Side-chain recognition at a PAS domain surface

The target, a PAS domain-containing protein from Methylobacterium, poses a problem of mixed chemistry. Its site combines strands rich in glycine and nonpolar residues with flanking helices and loops that carry both kinds of charge. A binder must cover the nonpolar surface while finding partners for the polar groups it shields from water.

Target sequence: MVFVTDAEGLVTHLGRQWTRLTGQTLAEARNFGWIRVLHPEDRDTVRGLVREAIETRSSFAVRFRLRSAEDDYLWVMSGAVPSFGPPGRTFLGFLGSLSPLDTPPEDVARASGSLRPPEPPWNQGSTLERAADYLLAAHSLIARSGRSETLDAVEGALRRLGEDLAEETMNEAAAQERRH

The starting design is a helical minibinder of 73 residues: MDKKIKEILEPLINHLVRRIIKYFPGNEEASYLARALVKLYDKVENDDDPSDDEIIELFELIIKVFNKLRSER

Modelled complex:
Amino acid sequence: MVFVTDAEGLVTHLGRQWTRLTGQTLAEARNFGWIRVLHPEDRDTVRGLVREAIETRSSFAVRFRLRSAEDDYLWVMSGAVPSFGPPGRTFLGFLGSLSPLDTPPEDVARASGSLRPPEPPWNQGSTLERAADYLLAAHSLIARSGRSETLDAVEGALRRLGEDLAEETMNEAAAQERRH
Amino acid sequence: MDKKIKEILEPLINHLVRRIIKYFPGNEEASYLARALVKLYDKVENDDDPSDDEIIELFELIIKVFNKLRSER
């Protein structure tokens, strides 16, 4: 699920999966309200990391526990990057993603995370993630050719691949639930 | 928004954002454009009758984000 913050770290966009996971409305999550659904032991670690990331304008990754809509705790992985824009490379806030983990971290009893430098090349990820990249590259080339029927076929394939990517995320969540 | 278009756009936007965070966290141009993309998608998703121009702008932003990621190697 995607999230966006302003330069102060306040949530300005949060994917609708947040409410399905936590029972918290998007209005309740604003103004750091999302901290209320964190495991109490994890709150200071997550707040501290986010504060440091704001101060240094650094990307971060963190694993922590959320209280689910069923009052169970589930492990999630969150990562974010700082956004900059005009004028003068102004810090705009964070662009981020949050996903349930399939398996609880074996070596971690509570939240852990770090500020992260840029990572190496784009050839990593699942087979479907890499296939999506190649299909988007093909779409860009075919769009320049003016071949409308071929472009329509590629867009149809992108739609199906998008469904498969969404299903991959749901299967990860379902597998985690079966272990409990 | 057209149900079929939404079924294409949301997974693609989620894919691009995850690719930026995992593999291209230093690509500031991609992050900036993806932020604008999410903002526009949020507006269009909540509109019962979005204009064709808004739908075209969404696809153009998706392609722009992807091209920024592809150009960084």

Every structure and every effect on binding described here comes from computation, not from experiment. Each step alters the binder and is compared with the reference, the best design up to that point.

Step 1. Lys39, on the binder's second helix and without a steady target contact, is changed to Ile. Relative to the starting design, this greatly strengthens the predicted association, and the variant becomes the reference. Ile39 packs against target Val4 and His13, while the binder shifts and gives up some first-helix contacts. A branched hydrocarbon probably suits this strand surface better than a flexible, charged chain.

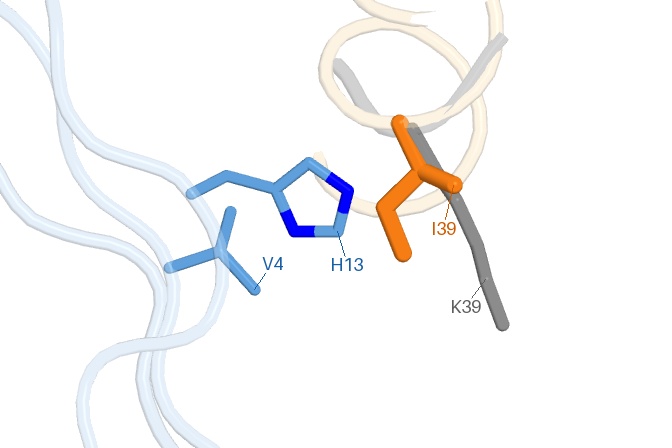
Lys39 to Ile beside target Val4 and His13, with the old side chain gray, the new one orange and target residues blue. In every panel, a dashed line is a polar contact in that particular model; the text follows the consensus of the predictions, so the two can differ.

Step 2. Three changes come together: Ile8 to Leu, Arg18 to Asp and Glu28 to Lys. Ile8 has no steady partner, Arg18 grazes target Ser97 and Ser99, and Glu28 rests on target Phe84 and forms a salt bridge with Arg89. Incorporating them is predicted to reduce affinity, so the reference stands. Leu8 reaches target Arg159 and Glu163, and Asp18 hydrogen-bonds to Ser97, but Lys28 loses the bridge. That loss is a plausible cause, though this step cannot isolate it.

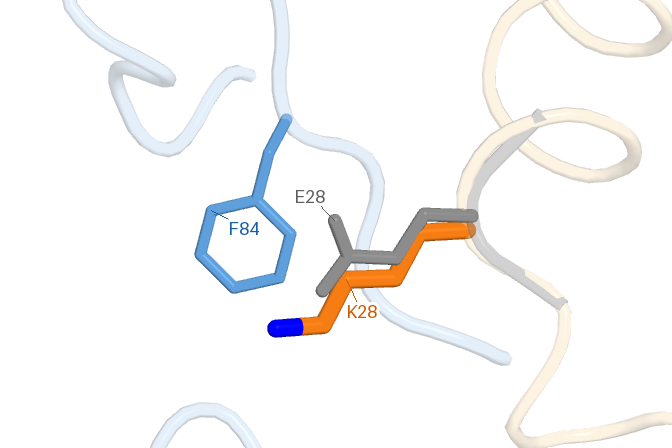
Glu28 to Lys beside target Phe84.

Step 3. Ala34, on the second helix, only brushes target Leu95. The binder is modified through Ala34 to Leu, and its computed affinity falls, so Ala stays. Leu34 does pack against Leu95, but the pose moves. The added bulk may displace the helix more than the new contact repays.

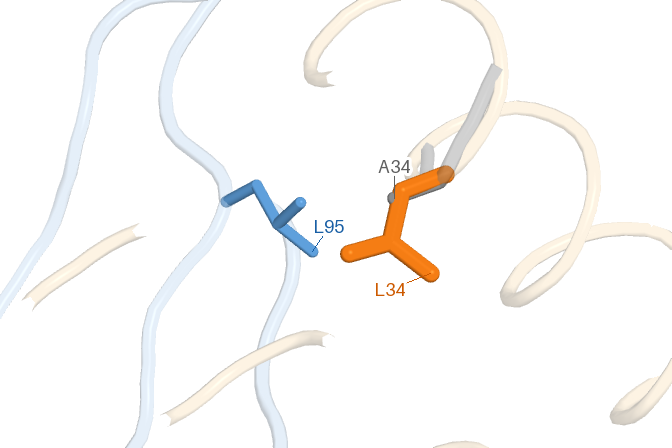
Ala34 to Leu beside target Leu95.

Step 4. The same lightly touching Ala34 is changed to Val. Predicted binding is worse than that of the reference, which is kept. Val34 also meets target Leu95, and the binder again shifts. Even this modest enlargement may crowd the site, and valine's branching is also less suited to a helix.

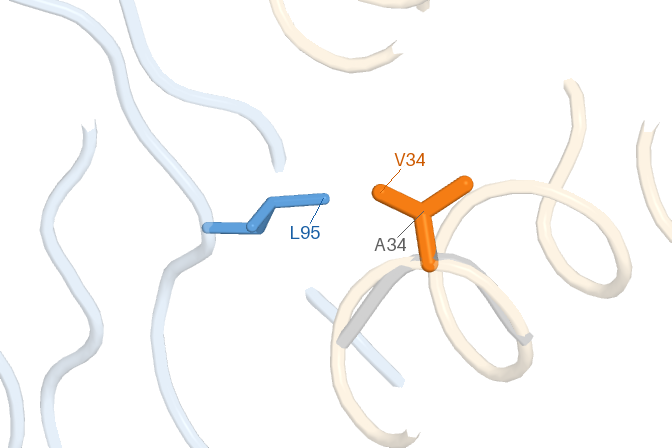
Ala34 to Val beside target Leu95.

Step 5. Lys22, on the first helix, has no lasting target contact in the reference. Introducing Lys22 to Gln leaves predicted affinity essentially unchanged, and the change is not kept. Gln22 finds no partner either, so the charge seems to matter little in this pose.

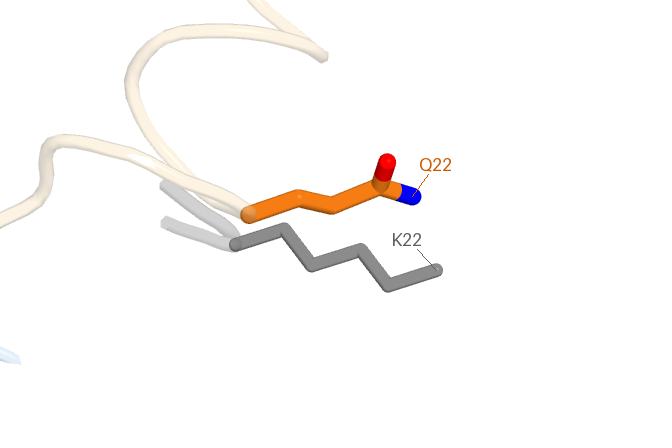
Lys22 to Gln, with no target residue near enough to be drawn.

Step 6. Asn46, on the second helix, hydrogen-bonds to target Arg16. Relative to the reference, Asn46 to Ala does not appreciably alter the modelled association, and Asn is retained. Ala46 makes no steady contact. The lost bond is probably worth little because water can satisfy both partners instead.

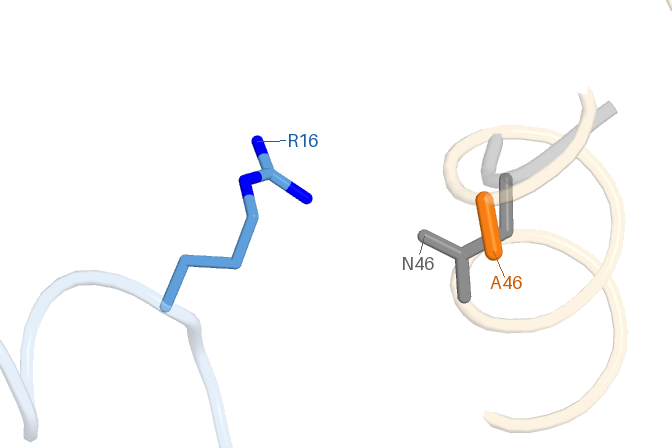
Asn46 to Ala beside target Arg16.

Step 7. Ala34, with its faint contact to target Leu95, is changed to Lys. Incorporating this is expected to reduce affinity sharply, and the reference holds. No reliable pose emerges, so new contacts cannot be read. The Leu, Val and Lys results together suggest limited room, with lysine adding the cost of a charge beside nonpolar surface.

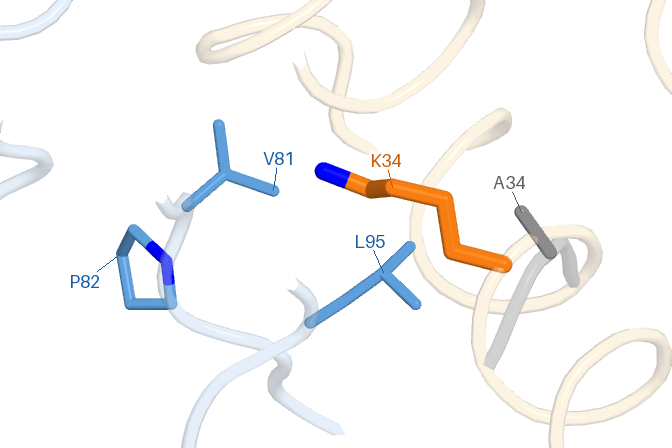
Ala34 to Lys among target Val81, Pro82 and Leu95.

Step 8. The changes are Arg35 to Leu, Glu45 to Arg and Arg73 to Gln. Arg35 lies against target Val4, Ser83 and Leu92 and hydrogen-bonds to the backbone of Thr5, Leu92 and Phe94. Glu45 barely reaches target Arg16, and Arg73 has no steady contact. With these modifications, predicted affinity falls steeply, and none is kept. Leu35 retains only Val4, Arg45 brings a like charge against Arg16, and Gln73 remains free. Lost backbone bonds and repulsion could both contribute.

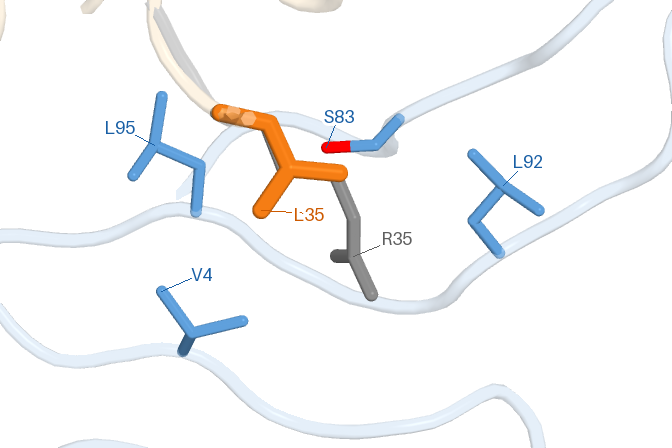
Arg35 to Leu among target Val4, Ser83, Leu92 and Leu95.

Step 9. Arg18, on the first helix and at the margin of target Ser97 and Ser99, is changed to Glu. Computed binding is on par with that of the reference, which keeps Arg. Glu18 only skims the same serines and target Met1. Such loose contact may explain why reversing the charge is tolerated.

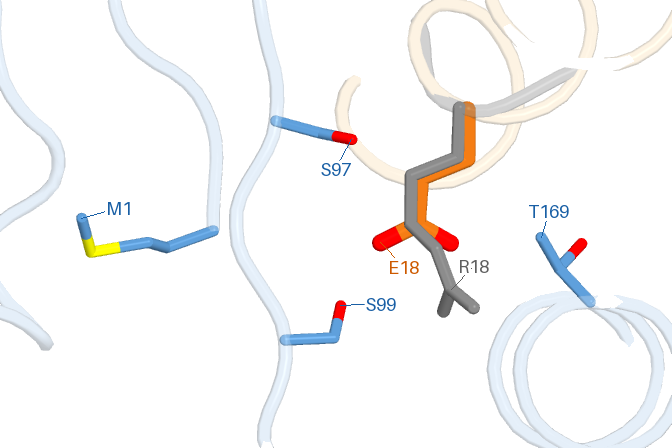
Arg18 to Glu near target Met1, Ser97 and Ser99.

Step 10. Glu28 to Lys is made alone, at the second-helix position that touches target Phe84 and pairs with Arg89. Introducing it decreases predicted affinity, so Glu stays. Lys28 keeps the Phe84 contact but cannot form the salt bridge, and contacts gained by the first helix do not compensate. This points to a need for negative charge here and may account for step 2.

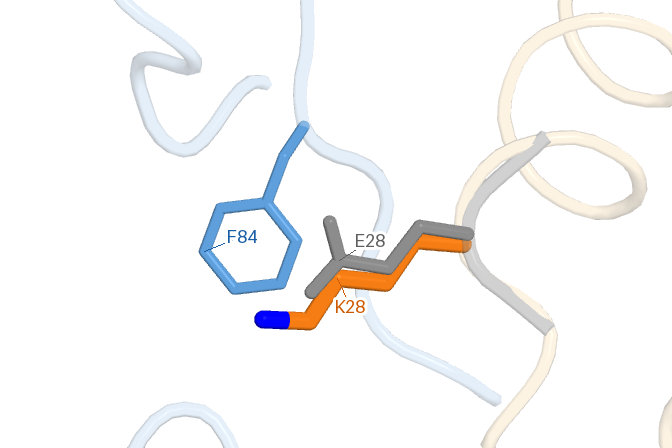
Glu28 to Lys, made alone, beside target Phe84.

Step 11. The changes are Asn14 to Asp, Tyr23 to Asn and Glu28 to Asp. Asn14 packs on target Val2, Tyr23 grazes target Pro121 and Gln124, and Glu28 contacts Phe84 and Arg89. Relative to the reference, the set strengthens the predicted association, and all three changes enter the new reference. Asp14 packs against target Met1 and Val2 and hydrogen-bonds to Ser97 and the Met1 backbone. Asn23 has no steady contact, and Asp28 preserves the salt bridge while leaving Phe84. The binder resettles, with Glu10 reaching target Gly15 and Arg16 and Ile39 leaving His13. The new polar bonds may help, but no single change can be credited.

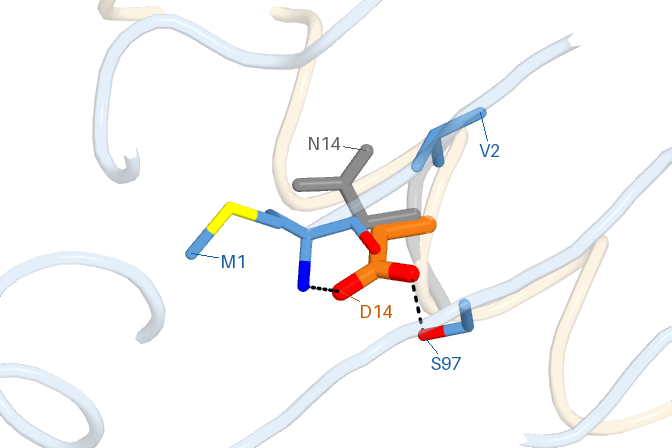
Asn14 to Asp beside target Met1, Val2 and Ser97.

Step 12. In the new reference, Arg18 packs against target Ser97 and Trp122 and hydrogen-bonds to Ser99. Incorporating Arg18 to Ala is predicted to reduce affinity, so Arg remains. Ala18 scarcely reaches Ser97, and the binder's Glu10 loses its contacts as the pose shifts. Unlike in step 9, the arginine is well engaged, and a methyl group is probably too short to replace it.

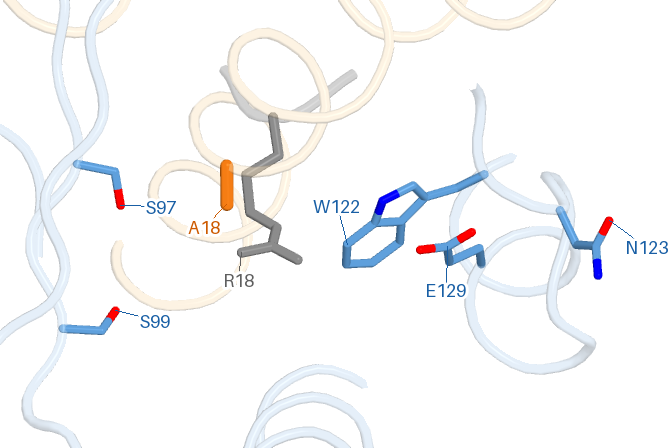
Arg18 to Ala near target Ser97, Ser99 and Trp122.

Step 13. The first helix receives Glu10 to Leu, His15 to Tyr and Ile20 to Thr. Glu10 touches target Gly15 and hydrogen-bonds to the Arg16 backbone, His15 lies on target Glu129 and bonds to Asp133, and Ile20 grazes target Val81. Through these changes, computed affinity falls sharply, and the reference stands. The complex has no dependable pose, so contacts cannot show which change is responsible.

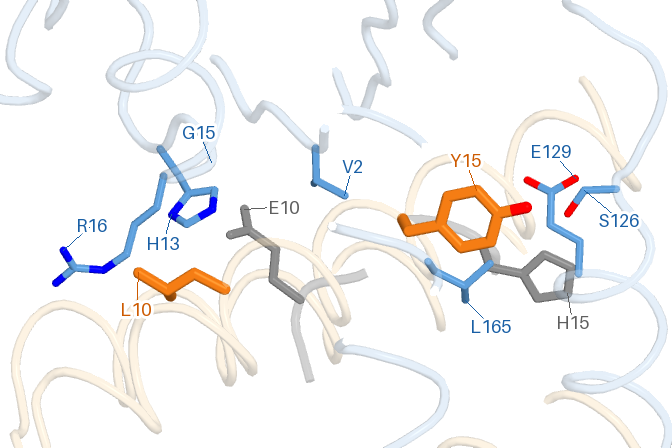
His15 to Tyr and Glu10 to Leu near target Gly15, Arg16 and Glu129.

Step 14. Each helix takes one change: Ile21 to Leu, Tyr32 to Asp and Phe66 to Tyr. On the target, Ile21 covers Gly79, Ala80, Val81, Gly96 and Trp122; Tyr32 covers Gly85, Pro86 and Leu92; and Phe66 covers Asp133, Leu136 and Ala137. Predicted binding is far worse than that of the reference, which is kept. Leu21 and Tyr66 remain packed, the latter bonding to the Asp133 backbone, but Asp32 barely reaches target Phe84, and the binder's Ser31 loses its hydrogen bonds. Removing the ring at position 32 is a likely cause, though untested alone.

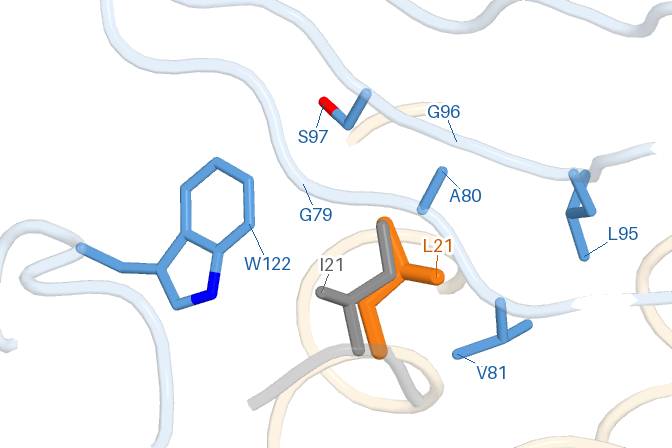
Ile21 to Leu among target Gly79, Ala80, Val81, Gly96 and Trp122.

Step 15. Ser31, on the second helix, hydrogen-bonds to target Ser83 and the backbone of Pro82. Introducing Ser31 to Tyr greatly decreases predicted affinity, and Ser stays. Tyr31 packs on target Val81 but makes neither bond, and several first-helix contacts disappear. The ring may be too large for this space.

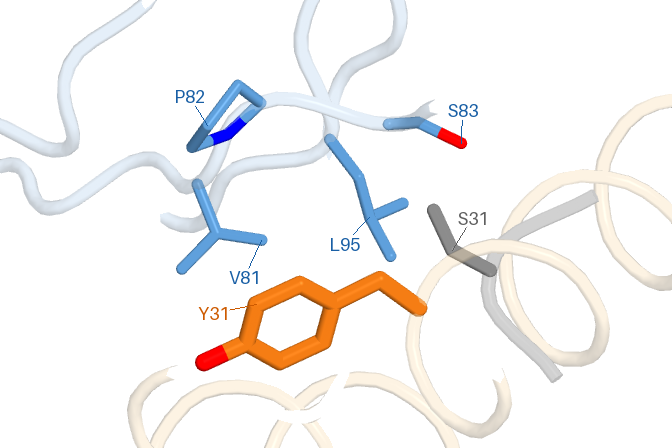
Ser31 to Tyr among target Val81, Pro82, Ser83 and Leu95.

Step 16. Ser31, with the same two hydrogen bonds, is changed to Ile. Relative to the reference, the modelled association is about the same, and the change is not adopted. Ile31 trades the bonds for packing against target Val81, Ser83 and Leu95. The bonds thus appear replaceable, which supports size as the difficulty with tyrosine.

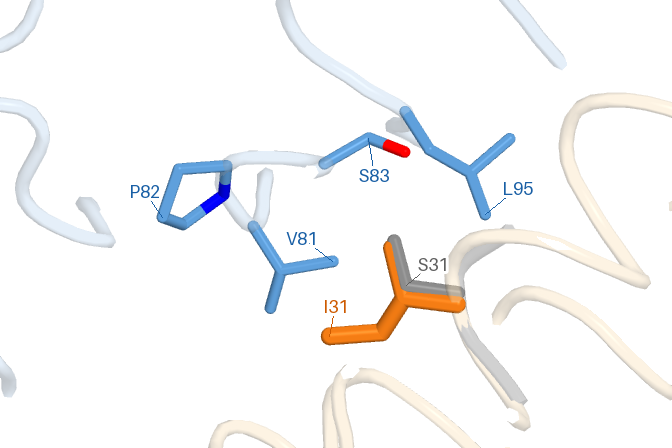
Ser31 to Ile among target Val81, Pro82, Ser83 and Leu95.

Step 17. The changes are Glu7 to Ile, Val38 to Ile and Asn67 to Phe. Glu7 forms a salt bridge with target Arg20, Val38 packs on target Val2, Val4 and His13, and Asn67 hydrogen-bonds to target Ser140. Incorporating them is expected to reduce affinity greatly, so the reference holds. Ile7 has no steady contact, Ile38 keeps the same neighbors, and Phe67 lies on Ser140 without bonding. The binder's Lys22 also loses the salt bridge it makes with target Glu119 in this reference. Lost polar pairs or crowding at position 38 could be responsible.

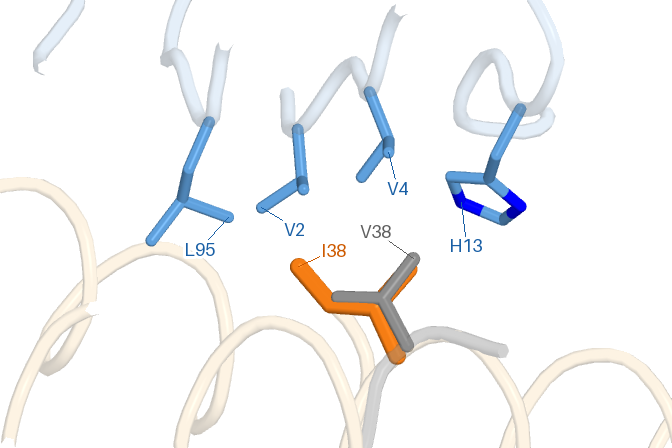
Val38 to Ile among target Val2, Val4, His13 and Leu95.

Step 18. His15 rests on target Glu129 and hydrogen-bonds to Asp133. The binder is modified through His15 to Tyr alone, and its predicted affinity holds steady, so His is retained. Tyr15 keeps a bond to Asp133, adds one to the Glu129 backbone and packs against Ala132, while other contacts, including the binder's Lys22 bridge, lapse. Gains and losses may cancel. The drop in step 13 therefore probably involves Glu10 to Leu, Ile20 to Thr or the combination.

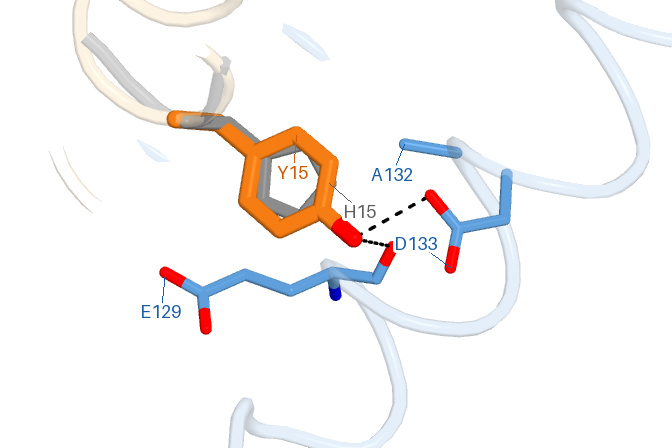
His15 to Tyr beside target Glu129, Ala132 and Asp133.

The best design is the reference from step 11, carrying Asn14 to Asp, Tyr23 to Asn, Glu28 to Asp and Lys39 to Ile. Its interface is confidently modelled, and it is predicted to bind far better than the starting design.

Final sequence: MDKKIKEILEPLIDHLVRRIIKNFPGNDEASYLARALVILYDKVENDDDPSDDEIIELFELIIKVFNKLRSER

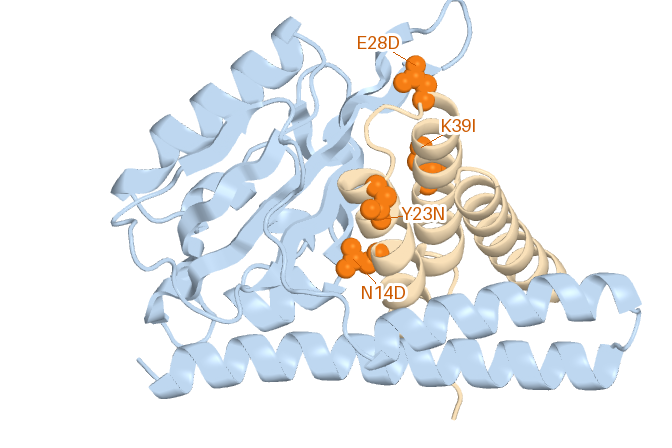
The whole final complex, with the target pale blue, the binder pale orange and side chains that differ from the start as orange spheres.

The predictions favor nonpolar side chains of fitted size over the target's strands. Ile at binder position 39 gives the clearest single gain, although its direct contacts do not persist in the final pose. Position 34 is best left as Ala, and position 31 accepts Ser or Ile but not Tyr. Binder Val17, Ile21, Tyr32, Val38 and Phe66 supply much of the remaining packing, though none is tested alone.

Around this packing, the predictions favor an acid at binder position 28 facing target Arg89, Arg over Ala at 18 once it reaches target Ser99 and Trp122, and His or Tyr at 15 bonding to target Asp133. Evidence from combined changes also supports keeping binder Arg35 and Asp14 for their bonds to the target backbone, and Glu7, Glu10 and Glu45 near target Arg16 and Arg20. The features to avoid are bulk at position 34, a large ring at 31 and positive charge facing the target's arginines.